Side-chain swaps in a minibinder against a deaminase domain protein

The target is a CMP/dCMP-type deaminase domain-containing protein from Candidatus Falkowbacteria.

Target sequence: MPKQKDDLPQYPHLPIDRKFNFVELYDQWMTEARKASEDRVVCSWWPTGAVLVKDNKIIGRGSNGGRFVPLCPRYLNNCPTGTGYEYCTAECQQTSHAEVSAINDAIALGNSPENADLYLFGHWWACESCWEHIIKHKVKNVFLVRNAHKIFTREKRVQLMEEIKNRLEKKELLRPMDIYWDVK

Starting binder sequence: QKFDKNDPAALLKYIKEKLTAALKDIIEVVSPESKKKFQDFLNKLKNVKTKDDLQELLDEMQKFLNSLSADERFLARNYFILHFYKQDKQ

All structures and outcomes here are computed predictions, and none has been tested by experiment.

Trial 1 makes the swaps I81E/F84Y in helix 4 of the starting binder, where I81 rests on target M161 and F84 on target P70 and L71. The result is a large predicted loss. The variant cannot be placed reliably on the target, so its contacts are unknown. A charge beside the nonpolar M161 may be costly, but its effect cannot be separated from that of the added hydroxyl.

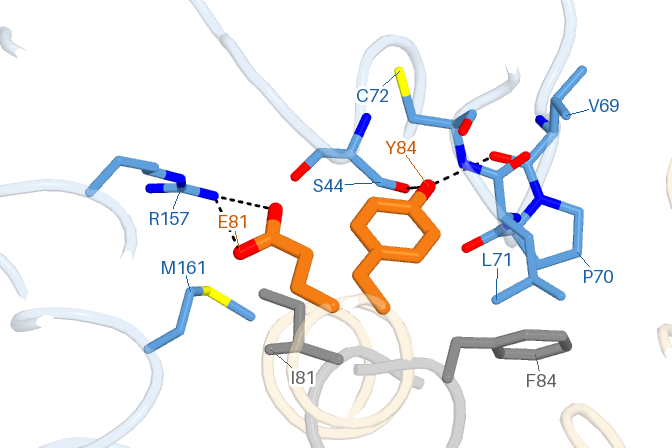
I81E/F84Y near target P70, L71, R157 and M161, with old side chains gray, new ones orange and target residues blue. In every panel, a dashed line is a polar contact in that particular model; only those that persist from model to model count as bonds in the text.

Trial 2 tests Q55I/N66W in helix 3. Binder Q55 and N66 lie against target R67 and R40 and hydrogen-bond to the backbone of target F68 and V41, respectively. The pair ranks worse than the start. Both new side chains still touch their arginines, but both backbone bonds disappear, suggesting that nonpolar contact is a poor substitute for at least one of these amides.

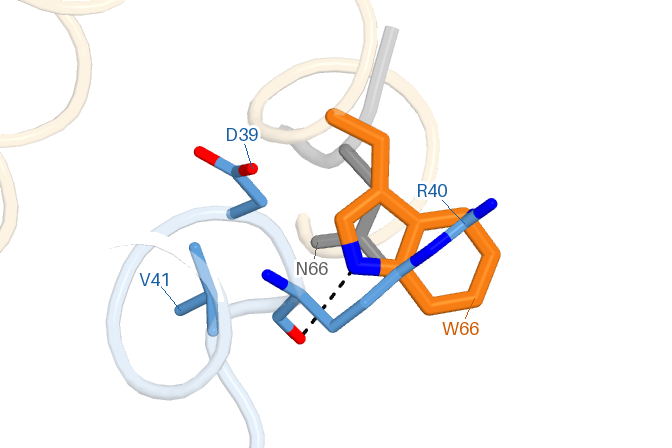
N66W beside target D39, R40 and V41.

Trial 3 is R77K in helix 4. The arginine forms a salt bridge with target E38, bonds to the backbone of target C43 and touches target P47. The swap is predicted to be harmless, though it is not carried forward. Lysine retains only the salt bridge, so a long, positive side chain may be sufficient here.

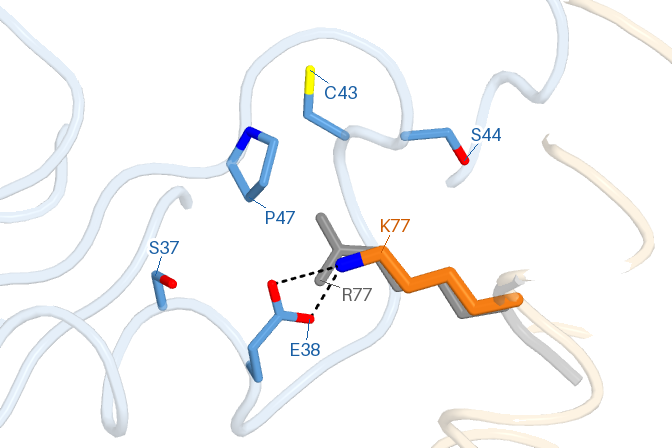
R77K with target E38, C43 and P47.

Trial 4, Q62R, replaces a helix 3 glutamine that bonds to the backbone of target V41 and G66 and lies against target R67 and F68. A predicted loss follows. Arginine keeps the G66 bond but loses the one to V41, and binder Q55 loses its bond to target F68. The longer, charged group probably fits this network less well.

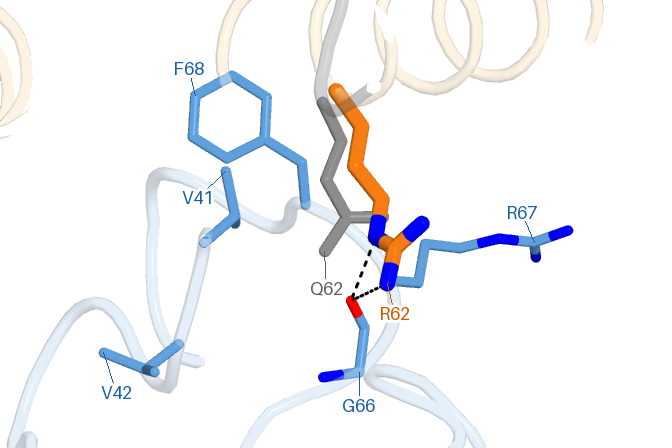
Q62R among target V41, G66, R67 and F68.

Trial 5 makes D71S in helix 4, where the aspartate pairs with target R175. The ranking is essentially unchanged, and the start remains the running best. Serine finds no lasting partner, while binder K5 and N78 add contacts elsewhere. The salt bridge appears dispensable.

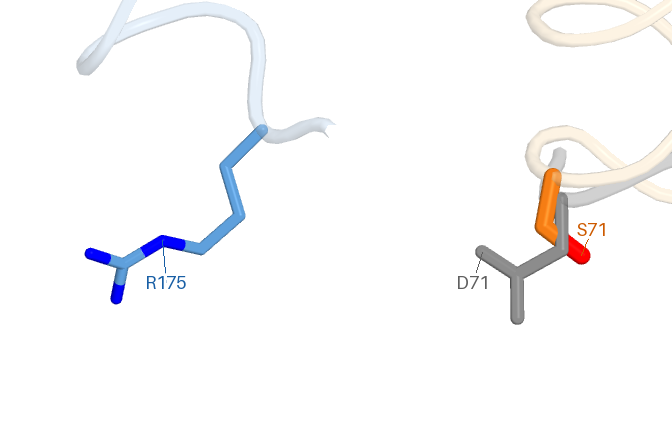
D71S beside target R175.

Trial 6 combines F84L/Y85F. Binder F84 covers target P70 and L71, while binder Y85 sits among target S44, W45, L71, Y75 and M161 and bonds to the target backbone at P70 and C72. The combination is predicted to be harmful. Leucine reaches only P70, and phenylalanine keeps most of the ring's neighbors but has no hydroxyl for the backbone bonds. Either change could account for the loss.

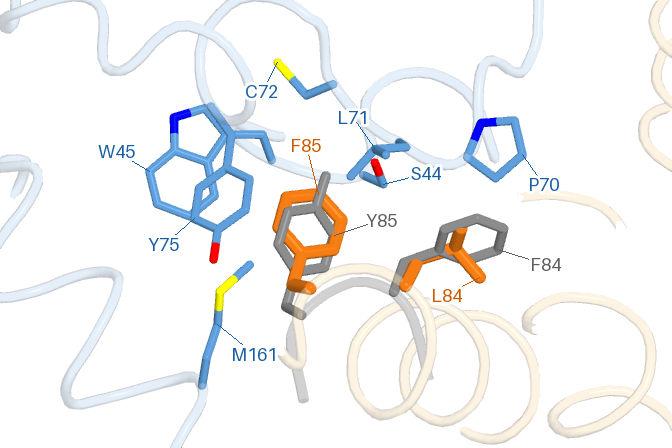
F84L/Y85F with target W45, P70, L71, C72 and Y75.

Trial 7 is I81M, at the isoleucine that touches target M161. It ranks better and becomes the running best. Methionine keeps that contact and also reaches target P47 and R157, while binder L11, I15 and M61 settle against the target. A flexible, unbranched, nonpolar chain probably fills this space more fully, a reading consistent with the poor showing of the glutamate variant.

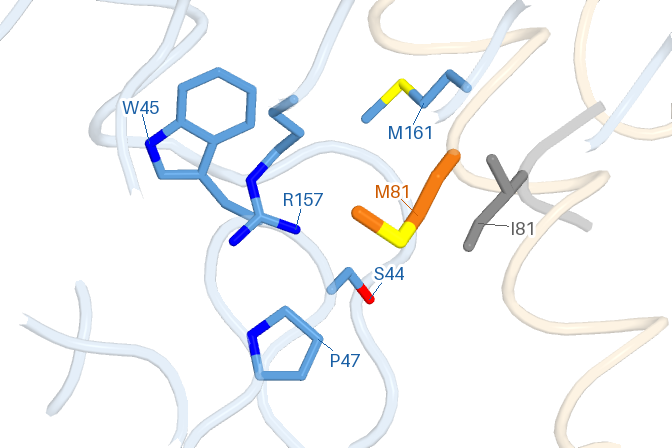
I81M among target P47, R157 and M161.

Trial 8 makes R77D. In the running best, this arginine bonds to the backbone of target S37 and rests on target P47. The predicted loss is large, and no dependable bound arrangement emerges. Aspartate is short and would bring negative charge near target E38, which may explain why it fails where lysine is tolerated.

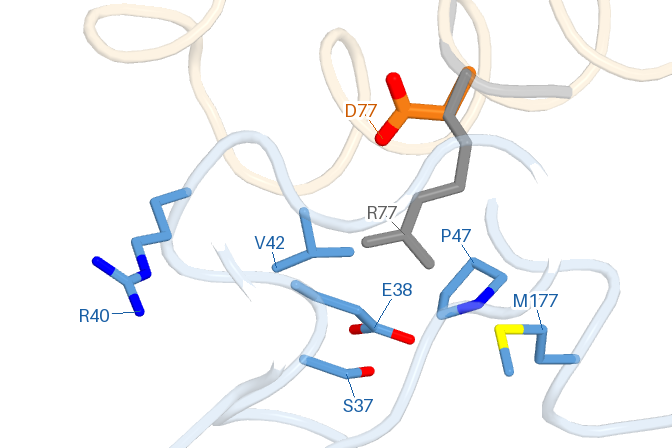
R77D, laid onto the earlier design's pose, near target S37, E38 and P47.

Trial 9 pairs Q62N/L75M. Binder Q62 now touches target V41, R67 and F68 and bonds to the target backbone at G66 and F68, while binder L75 only grazes target L168 and L174. The variant ranks worse. Methionine meets both leucines more fully, but asparagine keeps only a contact with F68 and makes neither bond. The shorter amide is the likelier cause, although it is not tested alone.

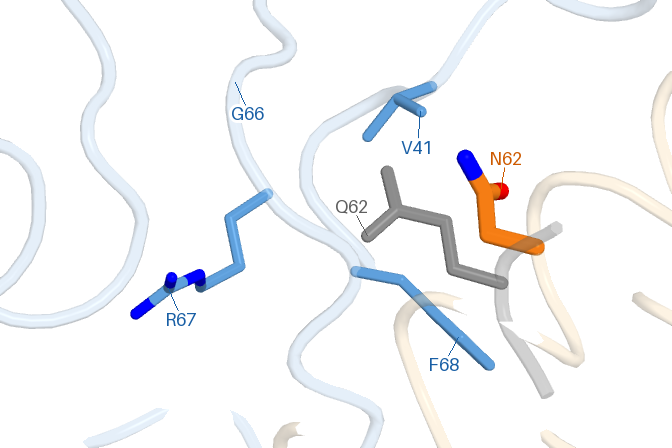
Q62N with target V41, G66, R67 and F68.

Trial 10, L19V, shortens a helix 1 leucine that leans on target P70. There is no clear predicted change, and leucine is retained. Valine just brushes the proline, which suggests that close contact from this position matters little.

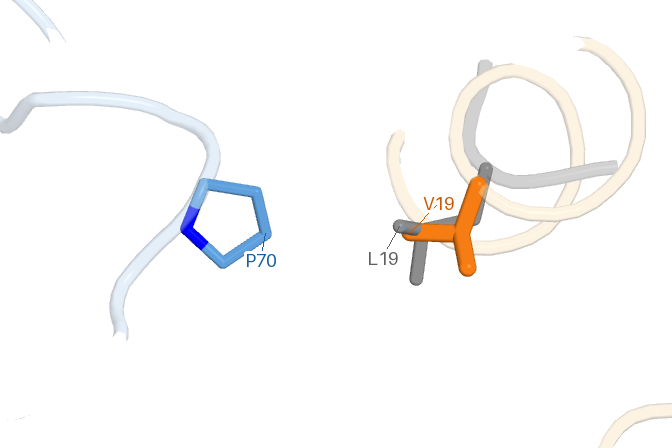
L19V beside target P70.

Trial 11 introduces N78F/L82Y in helix 4, where N78 touches target I164 and L82 touches target K165. This brings a predicted gain, and both swaps join I81M in the running best. F78 spreads across target M161, I164, K165 and L168, and Y82 lies on target M161 and K165. Binder D88 also gains a salt bridge with target R154. The rings probably suit this helical face because it is largely nonpolar, including the hydrocarbon stem of its lysine.

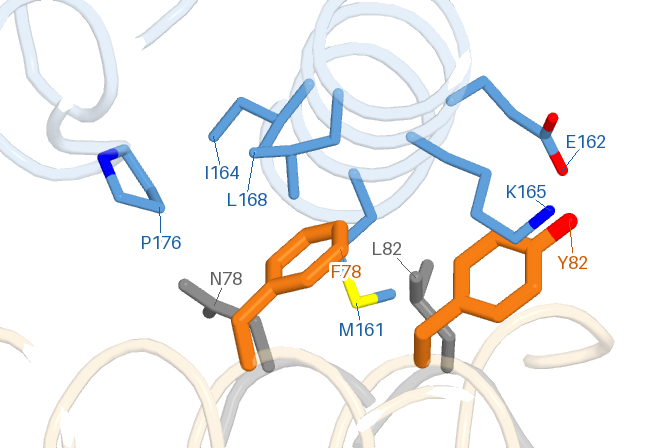
N78F/L82Y against target M161, I164, K165 and L168.

Trial 12 tests D59W/F84W. Binder D59, in helix 3, forms a salt bridge with target R67, and binder F84 rests on target P70 and L71. The design ranks far worse. W59 has no stable partner, and W84 leaves P70 to lie among target W45, L71 and Y75. Binder L11, Q55 and M61 lose contacts too. The missing charge pair, a binder displaced by added bulk, or both may be responsible.

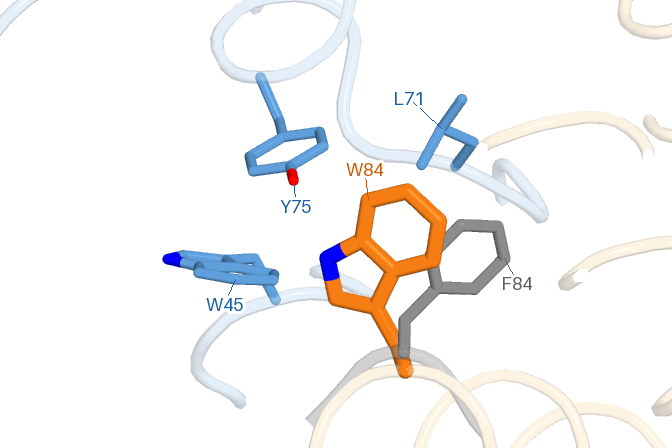
F84W near target W45, L71 and Y75, with the old binder laid onto the new pose.

Trial 13 makes Q55M/D71H. Binder Q55 touches target R67 and bonds to the backbone of target F68, whereas binder D71 now has no persistent contact. The swaps are predicted to be harmless but are not kept. Methionine stays on R67 without the bond, and histidine skims target L174. The Q55 bond thus seems expendable, so the loss in trial 2 may owe more to isoleucine's branched shape or to N66W.

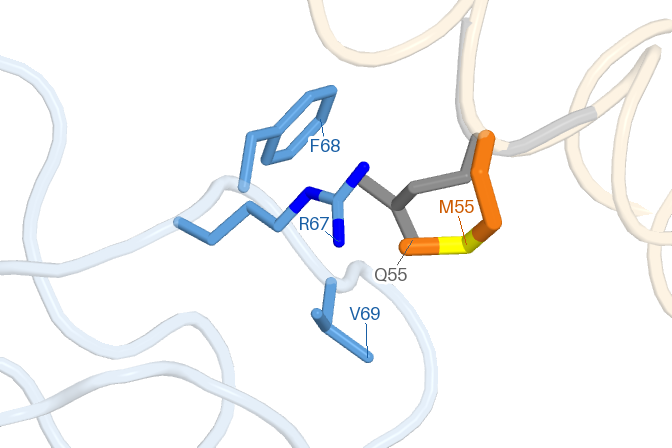
Q55M beside target R67, F68 and V69.

Trial 14 is L58I/Y82L. Binder L58, in helix 3, sits on target F68 and P70, and binder Y82 on target M161 and K165. The outcome is a predicted loss. Isoleucine keeps the same partners, though binder M61 slips off F68, and the restored leucine touches only M161. This fits a useful role for the ring at 82, but altered branching at 58 could also contribute.

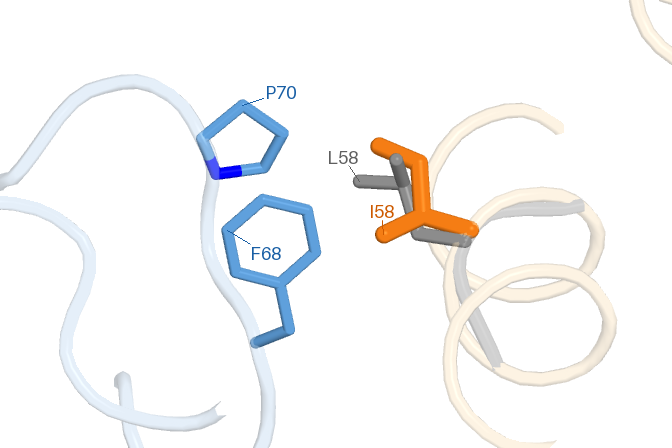
L58I against target F68 and P70.

Trial 15 tests Y85F alone. The tyrosine lies against target W45 and Y75 and bonds to the backbone of target P70 and C72. Removing its hydroxyl is predicted to be harmful. Phenylalanine keeps the aromatic neighbors and touches target S44, L71 and C72, yet both hydrogen bonds are gone. Extra packing apparently cannot replace them, in agreement with trial 6.

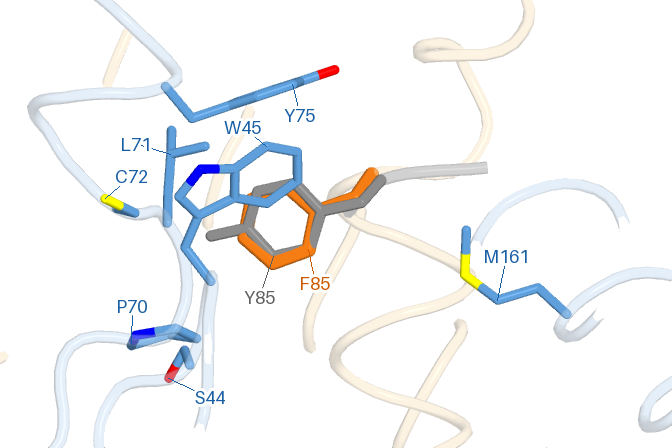
Y85F among target W45, P70, C72 and Y75.

Trial 16 combines R77H/F78L. Binder R77 bonds to the backbone of target S37 and touches target P47, while binder F78 spans target M161, I164, K165 and L168. A large predicted loss results. Histidine touches target S44 and P47 without the bond, and leucine keeps I164 but otherwise turns to target L174 and I179. Losing the long cation and the broad ring may both matter, in unknown proportions.

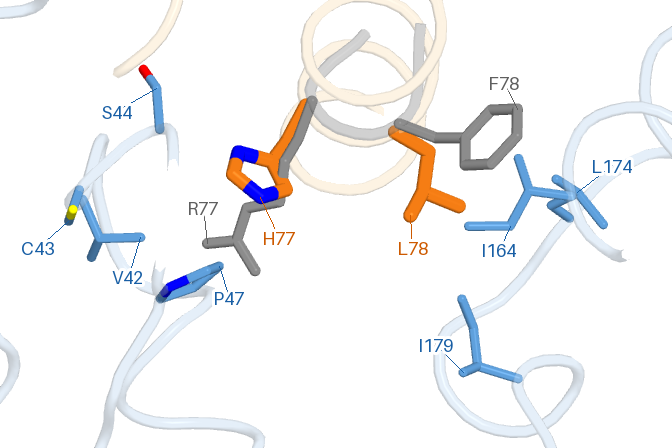
R77H/F78L with target S44, P47, I164, L174 and I179.

Trial 17 makes F74Y/K86Y. Binder F74, in helix 4, nestles against target P176, M177 and Y180, and binder K86, in the following loop, lightly touches target V158 and M161. The pair ranks worse. Y74 adds target E38 and Y86 lies on target R157, V158 and M161, but binder D88 loses its contact with target Y75 and its salt bridge with target R154. That exchange may be unfavorable, though the contacts do not settle the cause.

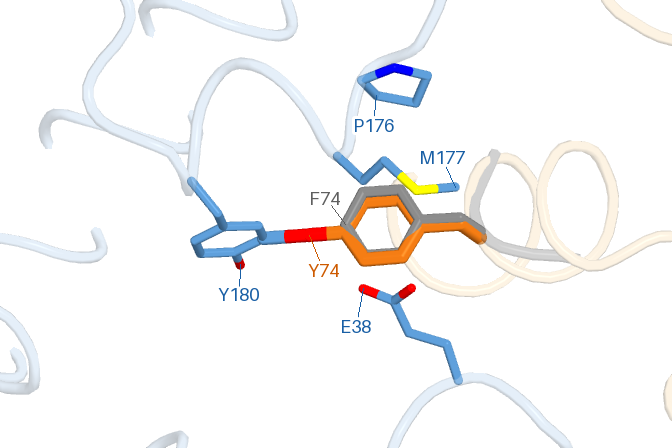
F74Y near target E38, P176, M177 and Y180.

Trial 18 tests L65I/F80I. Binder L65, in helix 3, touches target V41 and F68, and binder F80 meets the same F68 from helix 4. Together the swaps are predicted to be harmful. I80 still reaches F68, but I65 no longer holds any contact, and binder L19, R73 and R77 each lose a partner. Branching close to the backbone probably gives a poorer fit at one or both sites.

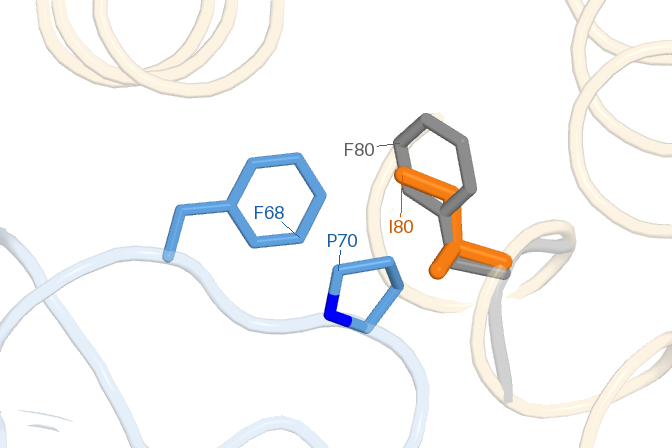
F80I beside target F68 and P70.

The best design overall comes from trial 11 and carries N78F/I81M/L82Y. It ranks far better than the start, and its interface is predicted with confidence.

Final binder sequence: QKFDKNDPAALLKYIKEKLTAALKDIIEVVSPESKKKFQDFLNKLKNVKTKDDLQELLDEMQKFLNSLSADERFLARFYFMYHFYKQDKQ

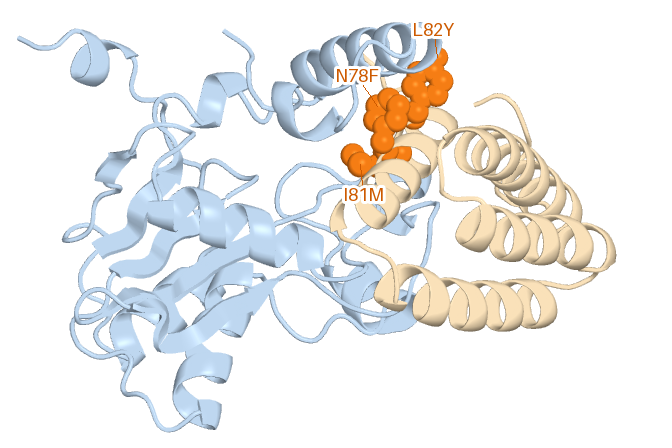
The final complex, with the target pale blue, the binder pale orange and the side chains changed by N78F/I81M/L82Y as orange spheres.

The predictions favor a binder whose helix 4 offers broad nonpolar contact: methionine at 81 reaching target P47 and R157, and aromatic rings at 78 and 82, supported as a pair, over the target helix from M161 to L168. They also favor tyrosine at binder position 85, with its hydroxyl bonded to the target backbone, and a long, positive side chain at 77. Around target V41 and the target loop from G66 to L71, the preferred binder keeps glutamine at 62 and, on the less direct evidence of paired swaps, L58, D59, L65, N66, F80 and F84.

Binder positions 19, 55 and 71 tolerate some change. The predictions argue most directly against aspartate at 77, arginine at 62 and removal of the hydroxyl at 85. Paired swaps add cautions against a charge at 81, a shorter amide at 62, tyrosines at 74 and 86 together, and isoleucine or tryptophan in place of the binder side chains that cradle that target loop.